# Reshaping a minibinder against a DUF177 protein

The target is a DUF177 domain-containing protein from the Terrabacteria group: MRVDVRDLAPGETLRAAFEEHLTLHGDGQPTEAQAHGEVRIDRTGQGVRLRGRIEAQADLVCSRCLLDFTGTLSVDLDEGFALGSGPQPDGGELGPQDFVQWVGPDHQLDVSEVVRQHLQIAVPMAPLHRPDCRGLCPVCGANWNEQRCEHVSSRGPQGRSDL

The starting design is an 82-residue, three-helix minibinder: NEELRKLIRKVLLAFLRGYDALIESGRNSAKAREEVAERLRKILEEVFDEFDDDDSDETREMKADARAQFRRYERWFDERLQ

Backbone model:
């Protein structure tokens, strides 16, 4: 979804449904996500404001037992974009302008890319397929959600054996 | 702490967008990536310093998770370019 901000007069609002498949970064392989929701783009005097609520079903890997599962990500968008192209700092200290977002010289707001970036940040550092996942045995790799191996009581002090 | 969480998200977005800008401009070198990462890490730590008086477990976990996510992004972009 790309929006030409020149098609909006100051004070105008665009509302649109968002329904897209997005590819996110992942460890070892991409994280695929099916995103859905609504976006609102308000034309301001010197730019646009993008707001929305997006949910996504993402293909994740459990950080404890390595099971593939579908997780739900939710993001709220509220970003302003100024018209034109801002300078990119050349190695100096970051100031307030480094956080200002710009609509490019083609006047296209890439809503899909904004959504992808927000979803990327929403991906958990340690996804769990269930909150009480018991994980894998560090000795033999047994999935403790499905079975108890002979090593359950031999886990070190960082392990949990009281489930 | 919602204010700290919002600031962390802004820094992480700026990091992702900074790397994308290097790729699009053809300035994507190891030196240029390190300069972006150094600048944004400095800002992230300055944000953390504003919350030094909040020594809760939640705040400590948020700082640790943000640092881990920052390193994860550095790794992804290094791998993508090698």
């Amino acid at each position: 979804m790309r929006v030409d901000v020149r098609d909006l007069a100051p004070g105008e609002t665009l509302r649109a449904a968002f329904e897209e498949h997005l590819t996110l970064h992942g460890d070892g392989q991409p994280t695929e996500a099916q995103a859905h929701g609504e976006v609102r783009i308000d034309r301001t005097g010197q730019g646009v404001r993008l707001r929305g609520r997006i949910e996504a079903q993402a293909d994740l890997v459990c950080s404890r037992c390595l099971l593939d599962f579908t997780g739900t990500l939710s993001v709220d968008l509220d970003e302003g974009f100024a018209l034109g192209s801002g300078p990119q700092p050349d190695g100096g200290e970051l100031g307030p302008q480094d956080f200002v977002q710009w609509v490019g010289p083609d006047h296209q707001l890439d809503v899909s890319e904004v959504v992808r970036q927000h979803l990327q940040i929403a991906v958990p550092m340690a996804p769990l397929h269930r909150p009480d996942c018991r994980g894998l045995c560090p000795v033999c790799g047994a999935n403790w959600n499905e079975q108890r191996c002979e090593h359950v009581s031999s886990r070190g002090p960082q392990g949990r054996s009281d489930l | 702490n919602e204010e700290l969480r919002k600031l962390i998200r802004k820094v992480l977005l700026a990091f992702l967008r900074g790397y994308d800008a290097l790729i699009e401009s053809g300035r994507n070198s190891a030196k240029a990536r390190e300069e972006v990462a150094e600048r944004l890490r400095k800002i992230l730590e300055e944000v953390f310093d504003e919350f030094d008086d909040d020594d809760s477990d939640e705040t400590r976990e948020m700082k640790a998770d943000a640092r881990a996510q920052f390193r994860r992004y550095e790794r992804w972009f290094d791998e993508r370019l090698q």

The binder's first helix lies against a target helix carrying Arg116, Gln117, His118, Gln120 and Ile121. Its second helix meets the target loop around Glu93 and Leu94, and its third reaches the target loops at His25 to Asp27 and at Met125. All structures and binding effects here are computed predictions, with nothing measured in the lab.

Each step makes two swaps in the working design, the best binder so far, and is judged against it.

1. Problem: What do A32N and F77Y do? Binder Ala32, in helix 2, has no stable contact with the target, and Phe77, in helix 3, grazes target His25. Solution: The pair is predicted to be damaging and is dropped. Neither new residue holds a contact, and binder Asp20 loses its salt bridge to target Arg116. Any harm seems indirect, perhaps through altered packing within the binder.

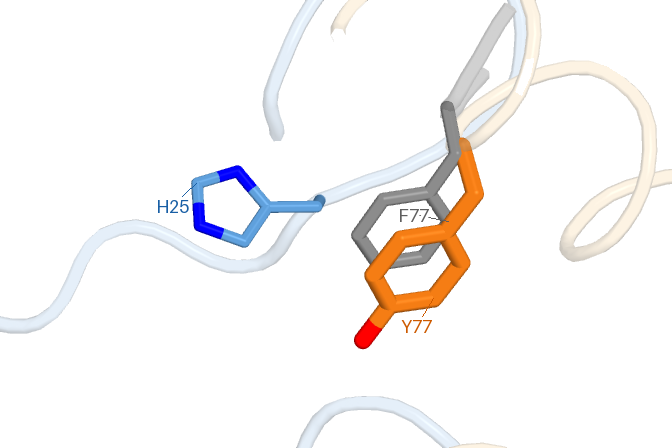
F77Y beside target His25, with the old side chain gray, the new one orange and the target blue. Throughout, dashed lines are the polar contacts of just the one model drawn; some don't hold up in repeat predictions, and the text doesn't count them.

2. Problem: How do Q69N and W76Y fare in helix 3? Binder Gln69 rests on target Met125, while Trp76 covers target His25, Gly26, Asp27 and Gln120, hydrogen bonding to Asp27 and the Gly26 backbone. Solution: These swaps are predicted to be damaging, so the start stays. Asn69 keeps Met125. Tyr76 hydrogen bonds to His25 but gives up Asp27 and Gln120, suggesting that its smaller ring cannot span the site.

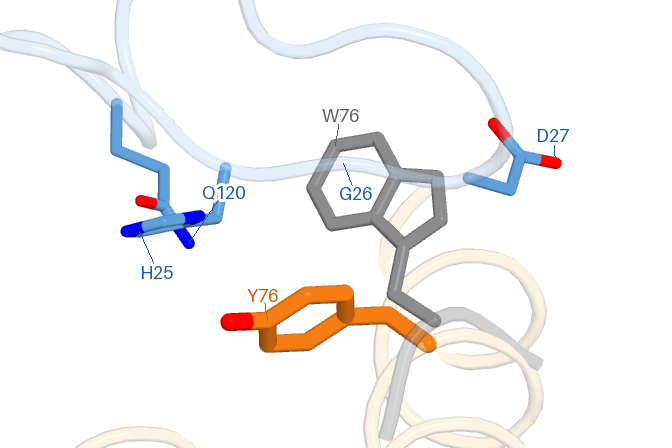
W76Y with target His25, Gly26, Asp27 and Gln120.

3. Problem: What follows from A21L and Y73Q? Binder Ala21, in helix 1, has no lasting target contact, and Tyr73, in helix 3, brushes target Gln120 and Ile121. Solution: Predicted to be advantageous, both swaps enter the working design. Leu21 makes no firm contact and Gln73 only skims Ile121, so their own contacts do not explain the gain. Binder Arg72 now hydrogen bonds to the backbone of target Val123, which may reflect a better seating of helix 3.

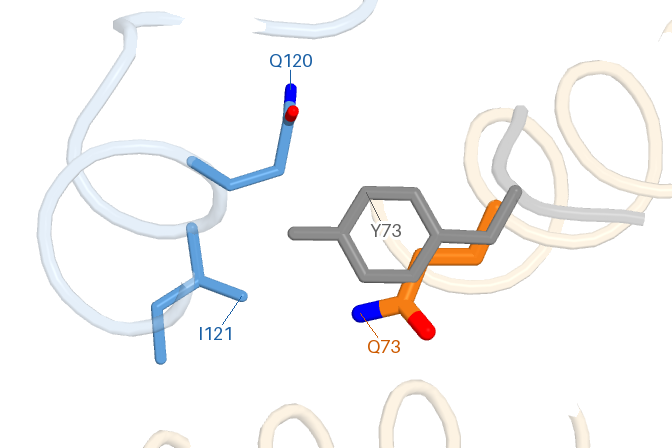
Y73Q near target Gln120 and Ile121.

4. Problem: What if A32N accompanies W76Y? Binder Ala32 has no regular target partner, while Trp76 now touches target His25 and Gln120 and hydrogen bonds to Asp27. Solution: The combination is predicted to be damaging and is set aside. Asn32 just reaches target Gly91. Tyr76 sits on target His25 and Gly26 but loses Gln120 and the Asp27 bond, a plausible source of the cost.

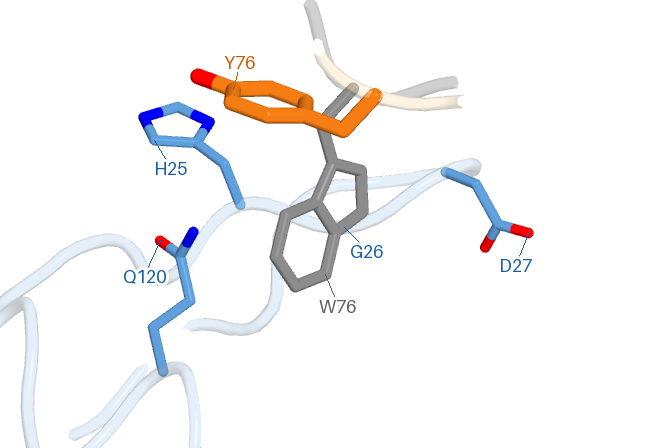
W76Y among target His25, Gly26, Asp27 and Gln120.

5. Problem: What happens with L13E and L40P? Binder Leu13, in helix 1, nestles against target Gln117, His118 and Ile121, and Leu40, in helix 2, meets target Leu94. Solution: This step is predicted to be severely damaging, and neither swap is kept. The variant cannot be placed reliably on the target, so its contacts are unknown. Burying glutamate's charge is costly and proline disrupts helices, so either could be responsible.

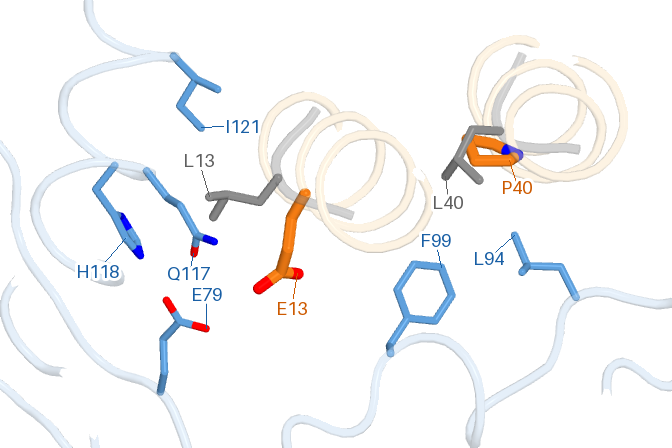
L13E and L40P laid onto the earlier design's pose, with target Glu79, Leu94, Phe99, Gln117, His118 and Ile121.

6. Problem: How does E35K combine with W76Y? Binder Glu35, in helix 2, holds no target contact, while Trp76 links target His25, Asp27 and Gln120. Solution: The working design stays, as the pair is predicted to be damaging. Lys35 forms a salt bridge with target Glu93, but Tyr76 again lets go of Asp27 and Gln120. That loss may outweigh whatever the new charge pair offers.

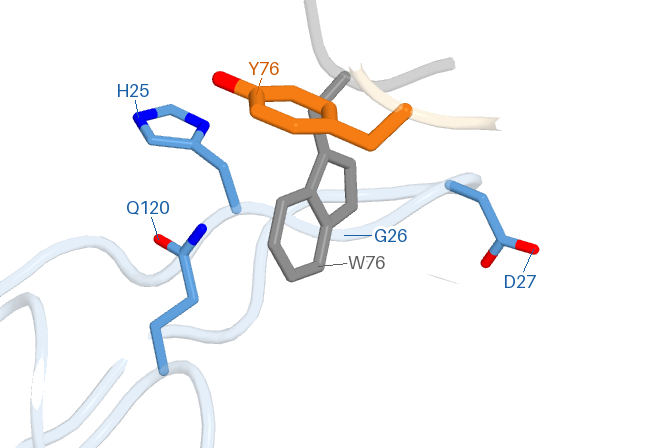
W76Y shown against target His25, Gly26, Asp27 and Gln120.

7. Problem: What about I43S and A68F? Binder Ile43, in helix 2, leans on target Phe99, and Ala68, in helix 3, on target Met125. Solution: The swaps are predicted to be damaging and are discarded. Phe68 still meets Met125, but Ser43 no longer holds Phe99, and binder Gln69 and Arg72 both leave Met125. A lost hydrophobic contact, crowding by the new ring, or both could account for this.

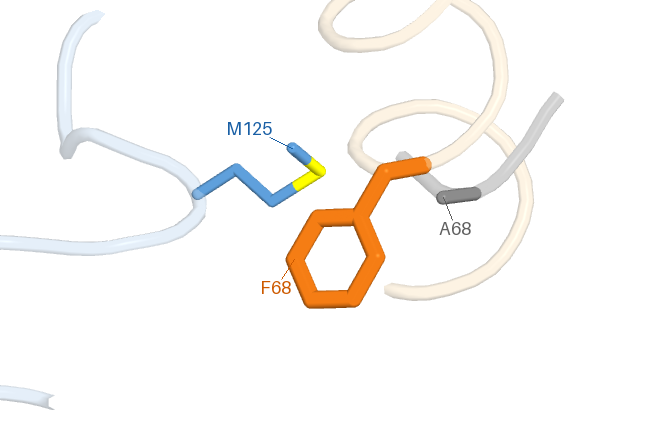
A68F next to target Met125.

8. Problem: Where do L12R and D65E lead? Binder Leu12, in helix 1, lies against target Ile121, and Asp65, in helix 3, lightly touches target Met125. Solution: They are predicted to be strongly damaging and go no further. Arg12 keeps Ile121 and hydrogen bonds to its backbone, while Glu65 remains marginal. Binder Arg72, however, loses its bonds to the backbone of target Val123 and Pro124. Fitting a long, charged side chain beside hydrophobic Ile121 may displace its neighbors.

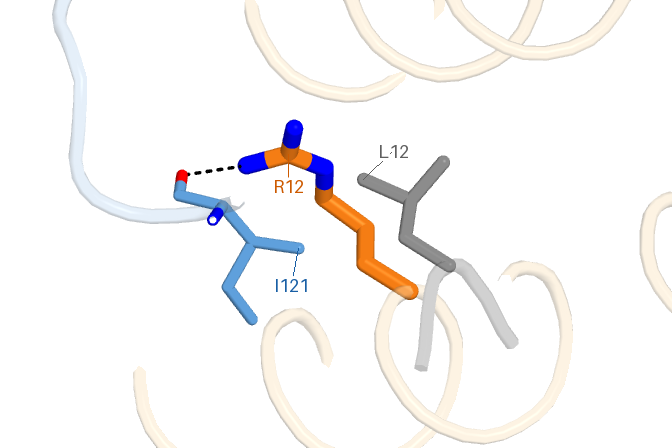
L12R beside target Ile121.

9. Problem: What comes of A68L with W76Y? Binder Ala68 contacts target Met125, and Trp76 engages target His25, Asp27 and Gln120. Solution: Predicted to be highly damaging, this pair is left behind. Leu68 retains Met125, Tyr76 touches only target His25 and Gly26, and binder Arg72 loses its bond to the backbone of target Pro124. Step 4 shows similar losses, so contacts alone do not explain the larger penalty.

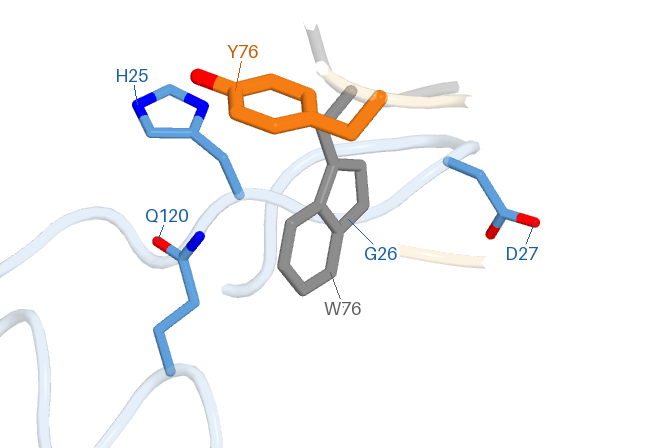
W76Y alongside target His25, Gly26, Asp27 and Gln120.

10. Problem: How does the design respond to R27M and I43R? Binder Arg27, in a loop, skims target Pro89, and Ile43 rests on target Phe99. Solution: The result is predicted to be damaging, leaving the working design unchanged. Neither replacement finds a lasting partner. Arginine, like serine before it, gives up Phe99, which hints that position 43 suits a hydrophobic residue, though neither swap is tested alone.

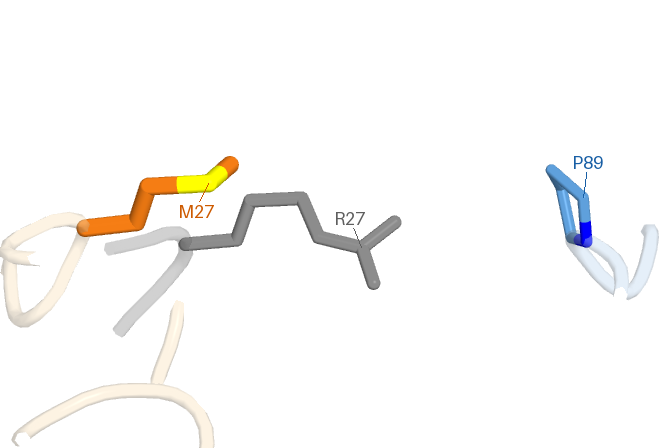
R27M near target Pro89.

11. Problem: What do D20E and E35K bring? Binder Asp20, in helix 1, sits near the like charge of target Glu113, and Glu35 has no stable target partner. Solution: Together they are predicted to be advantageous, and both join the working design. Glu20 remains near Glu113 but forms a salt bridge with target Arg116 and a hydrogen bond with Gln117. Lys35 pairs with target Glu93. Binder Leu21 and Leu22 also settle onto target Leu94, and binder Phe77 onto target His25. Longer reach and complementary charge probably help, but their shares cannot be separated.

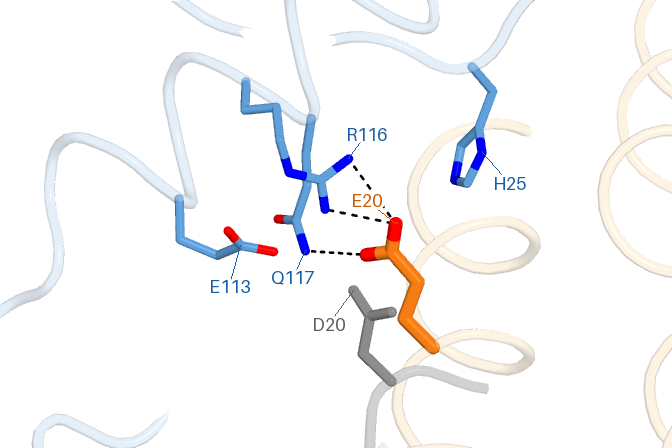
D20E with target His25, Glu113, Arg116 and Gln117.

12. Problem: What is the effect of R9W and L13V in helix 1? Binder Arg9 brushes target Asp76 and Ile121, while Leu13 presses against target Gln117 and His118. Solution: This change is predicted to be severely damaging and is not kept. Trp9 contacts target Val75, His118 and Ile121, hydrogen bonding to His118, while Val13 trades Gln117 for Ile121. The bulky ring may shift the helix, or valine, shorter and less suited to helices, may fit poorly.

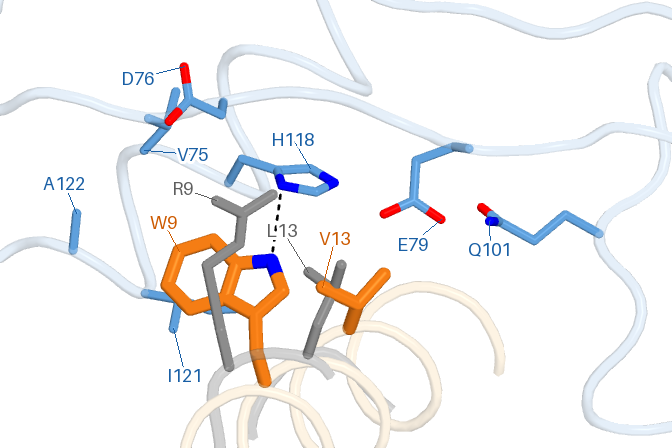
L13V and R9W with target Val75, Asp76, Glu79, Gln101, His118, Ile121 and Ala122.

13. Problem: How do A68L and W76Y behave in the updated working design? Binder Ala68 touches target Met125, and Trp76 lies against target His25 and Gln120. Solution: Again they are predicted to be highly damaging and are dropped. Leu68 keeps Met125. Tyr76 reaches target His25, Gly26 and Asp27 but not Gln120, which binder Leu16 also loses. Touching the loop apparently cannot make up for leaving the target helix.

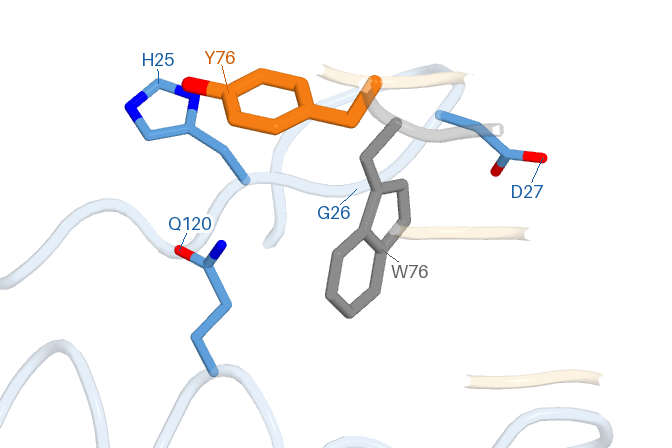
W76Y and target His25, Gly26, Asp27 and Gln120.

14. Problem: What if A68L comes with R9K? Binder Ala68 sits on target Met125, and Arg9 makes glancing contact with target Asp76 and Ile121. Solution: The pair is predicted to be tolerated, with no clear change, so the working design stands. Leu68 keeps Met125, and Lys9 touches Ile121 while hydrogen bonding to target His118 and the Asp76 backbone. This points toward Tyr76 as the main liability in steps 9 and 13, although Lys9 could be masking a cost of Leu68.

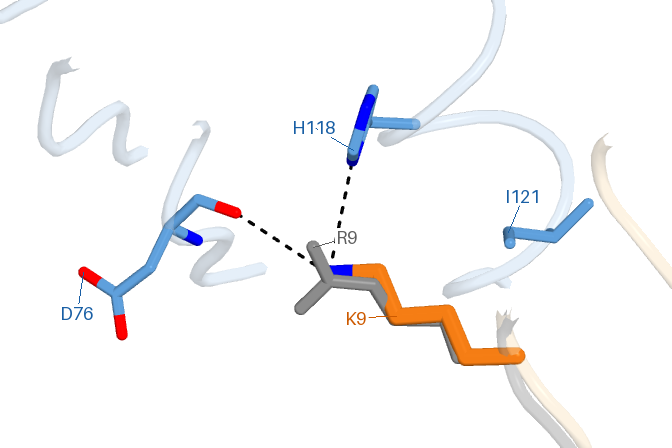
R9K with target Asp76, His118 and Ile121.

15. Problem: How do L16I and F77Y play out? Binder Leu16, in helix 1, contacts target Gln117, Gln120 and Ile121, and Phe77 rests on target His25. Solution: The swaps are predicted to be damaging and are not adopted. Ile16 loses Gln120, as does binder Trp76, while Tyr77 leaves His25 and only grazes Gln120. Even a shifted branch or an added hydroxyl may be enough to disturb this fit.

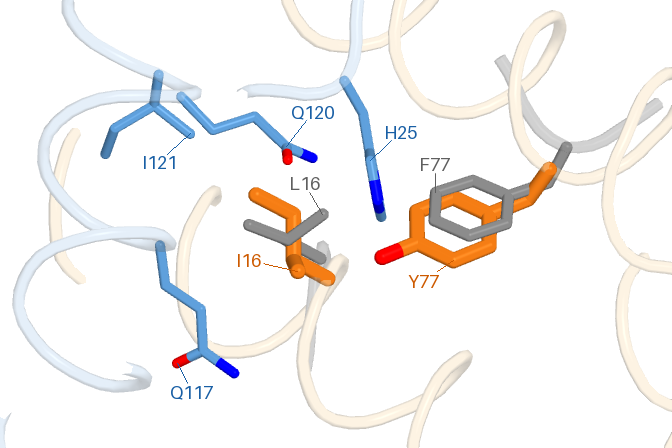
L16I and F77Y with target His25, Gln117, Gln120 and Ile121.

The best design overall carries A21L, Y73Q, D20E and E35K: NEELRKLIRKVLLAFLRGYELLIESGRNSAKAREKVAERLRKILEEVFDEFDDDDSDETREMKADARAQFRRQERWFDERLQ

It is predicted to bind far better than the start, and its interface is modelled with confidence.

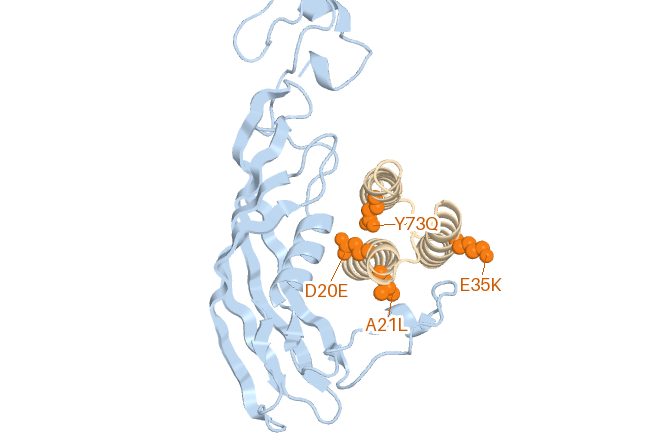
The whole final complex, with the target pale blue, the binder pale orange and side chains that differ from the start as orange spheres.

So what does this target want? In helix 1, the predictions favor leucines at binder positions 12, 13 and 16 against the target helix from Gln117 to Ile121. Complementary charges surround them: binder Arg17 with target Glu79, binder Glu20 with target Arg116, and binder Lys35 with target Glu93. Binder Leu21, Leu22 and Val36 give target Leu94 a hydrophobic seat.

In helix 3, the predictions favor tryptophan at 76 to span target His25 and Gln120, phenylalanine at 77, and arginine at 72 to hold the backbone of target Val123 and Pro124. Every variant with tyrosine at 76 or 77 is predicted to lose ground. Because swaps come in pairs, other warnings are more tentative: avoid charge at 12 or 13, beta-branched residues at 13 or 16, large rings at 9 or 68, polar residues at 43 and proline within helix 2.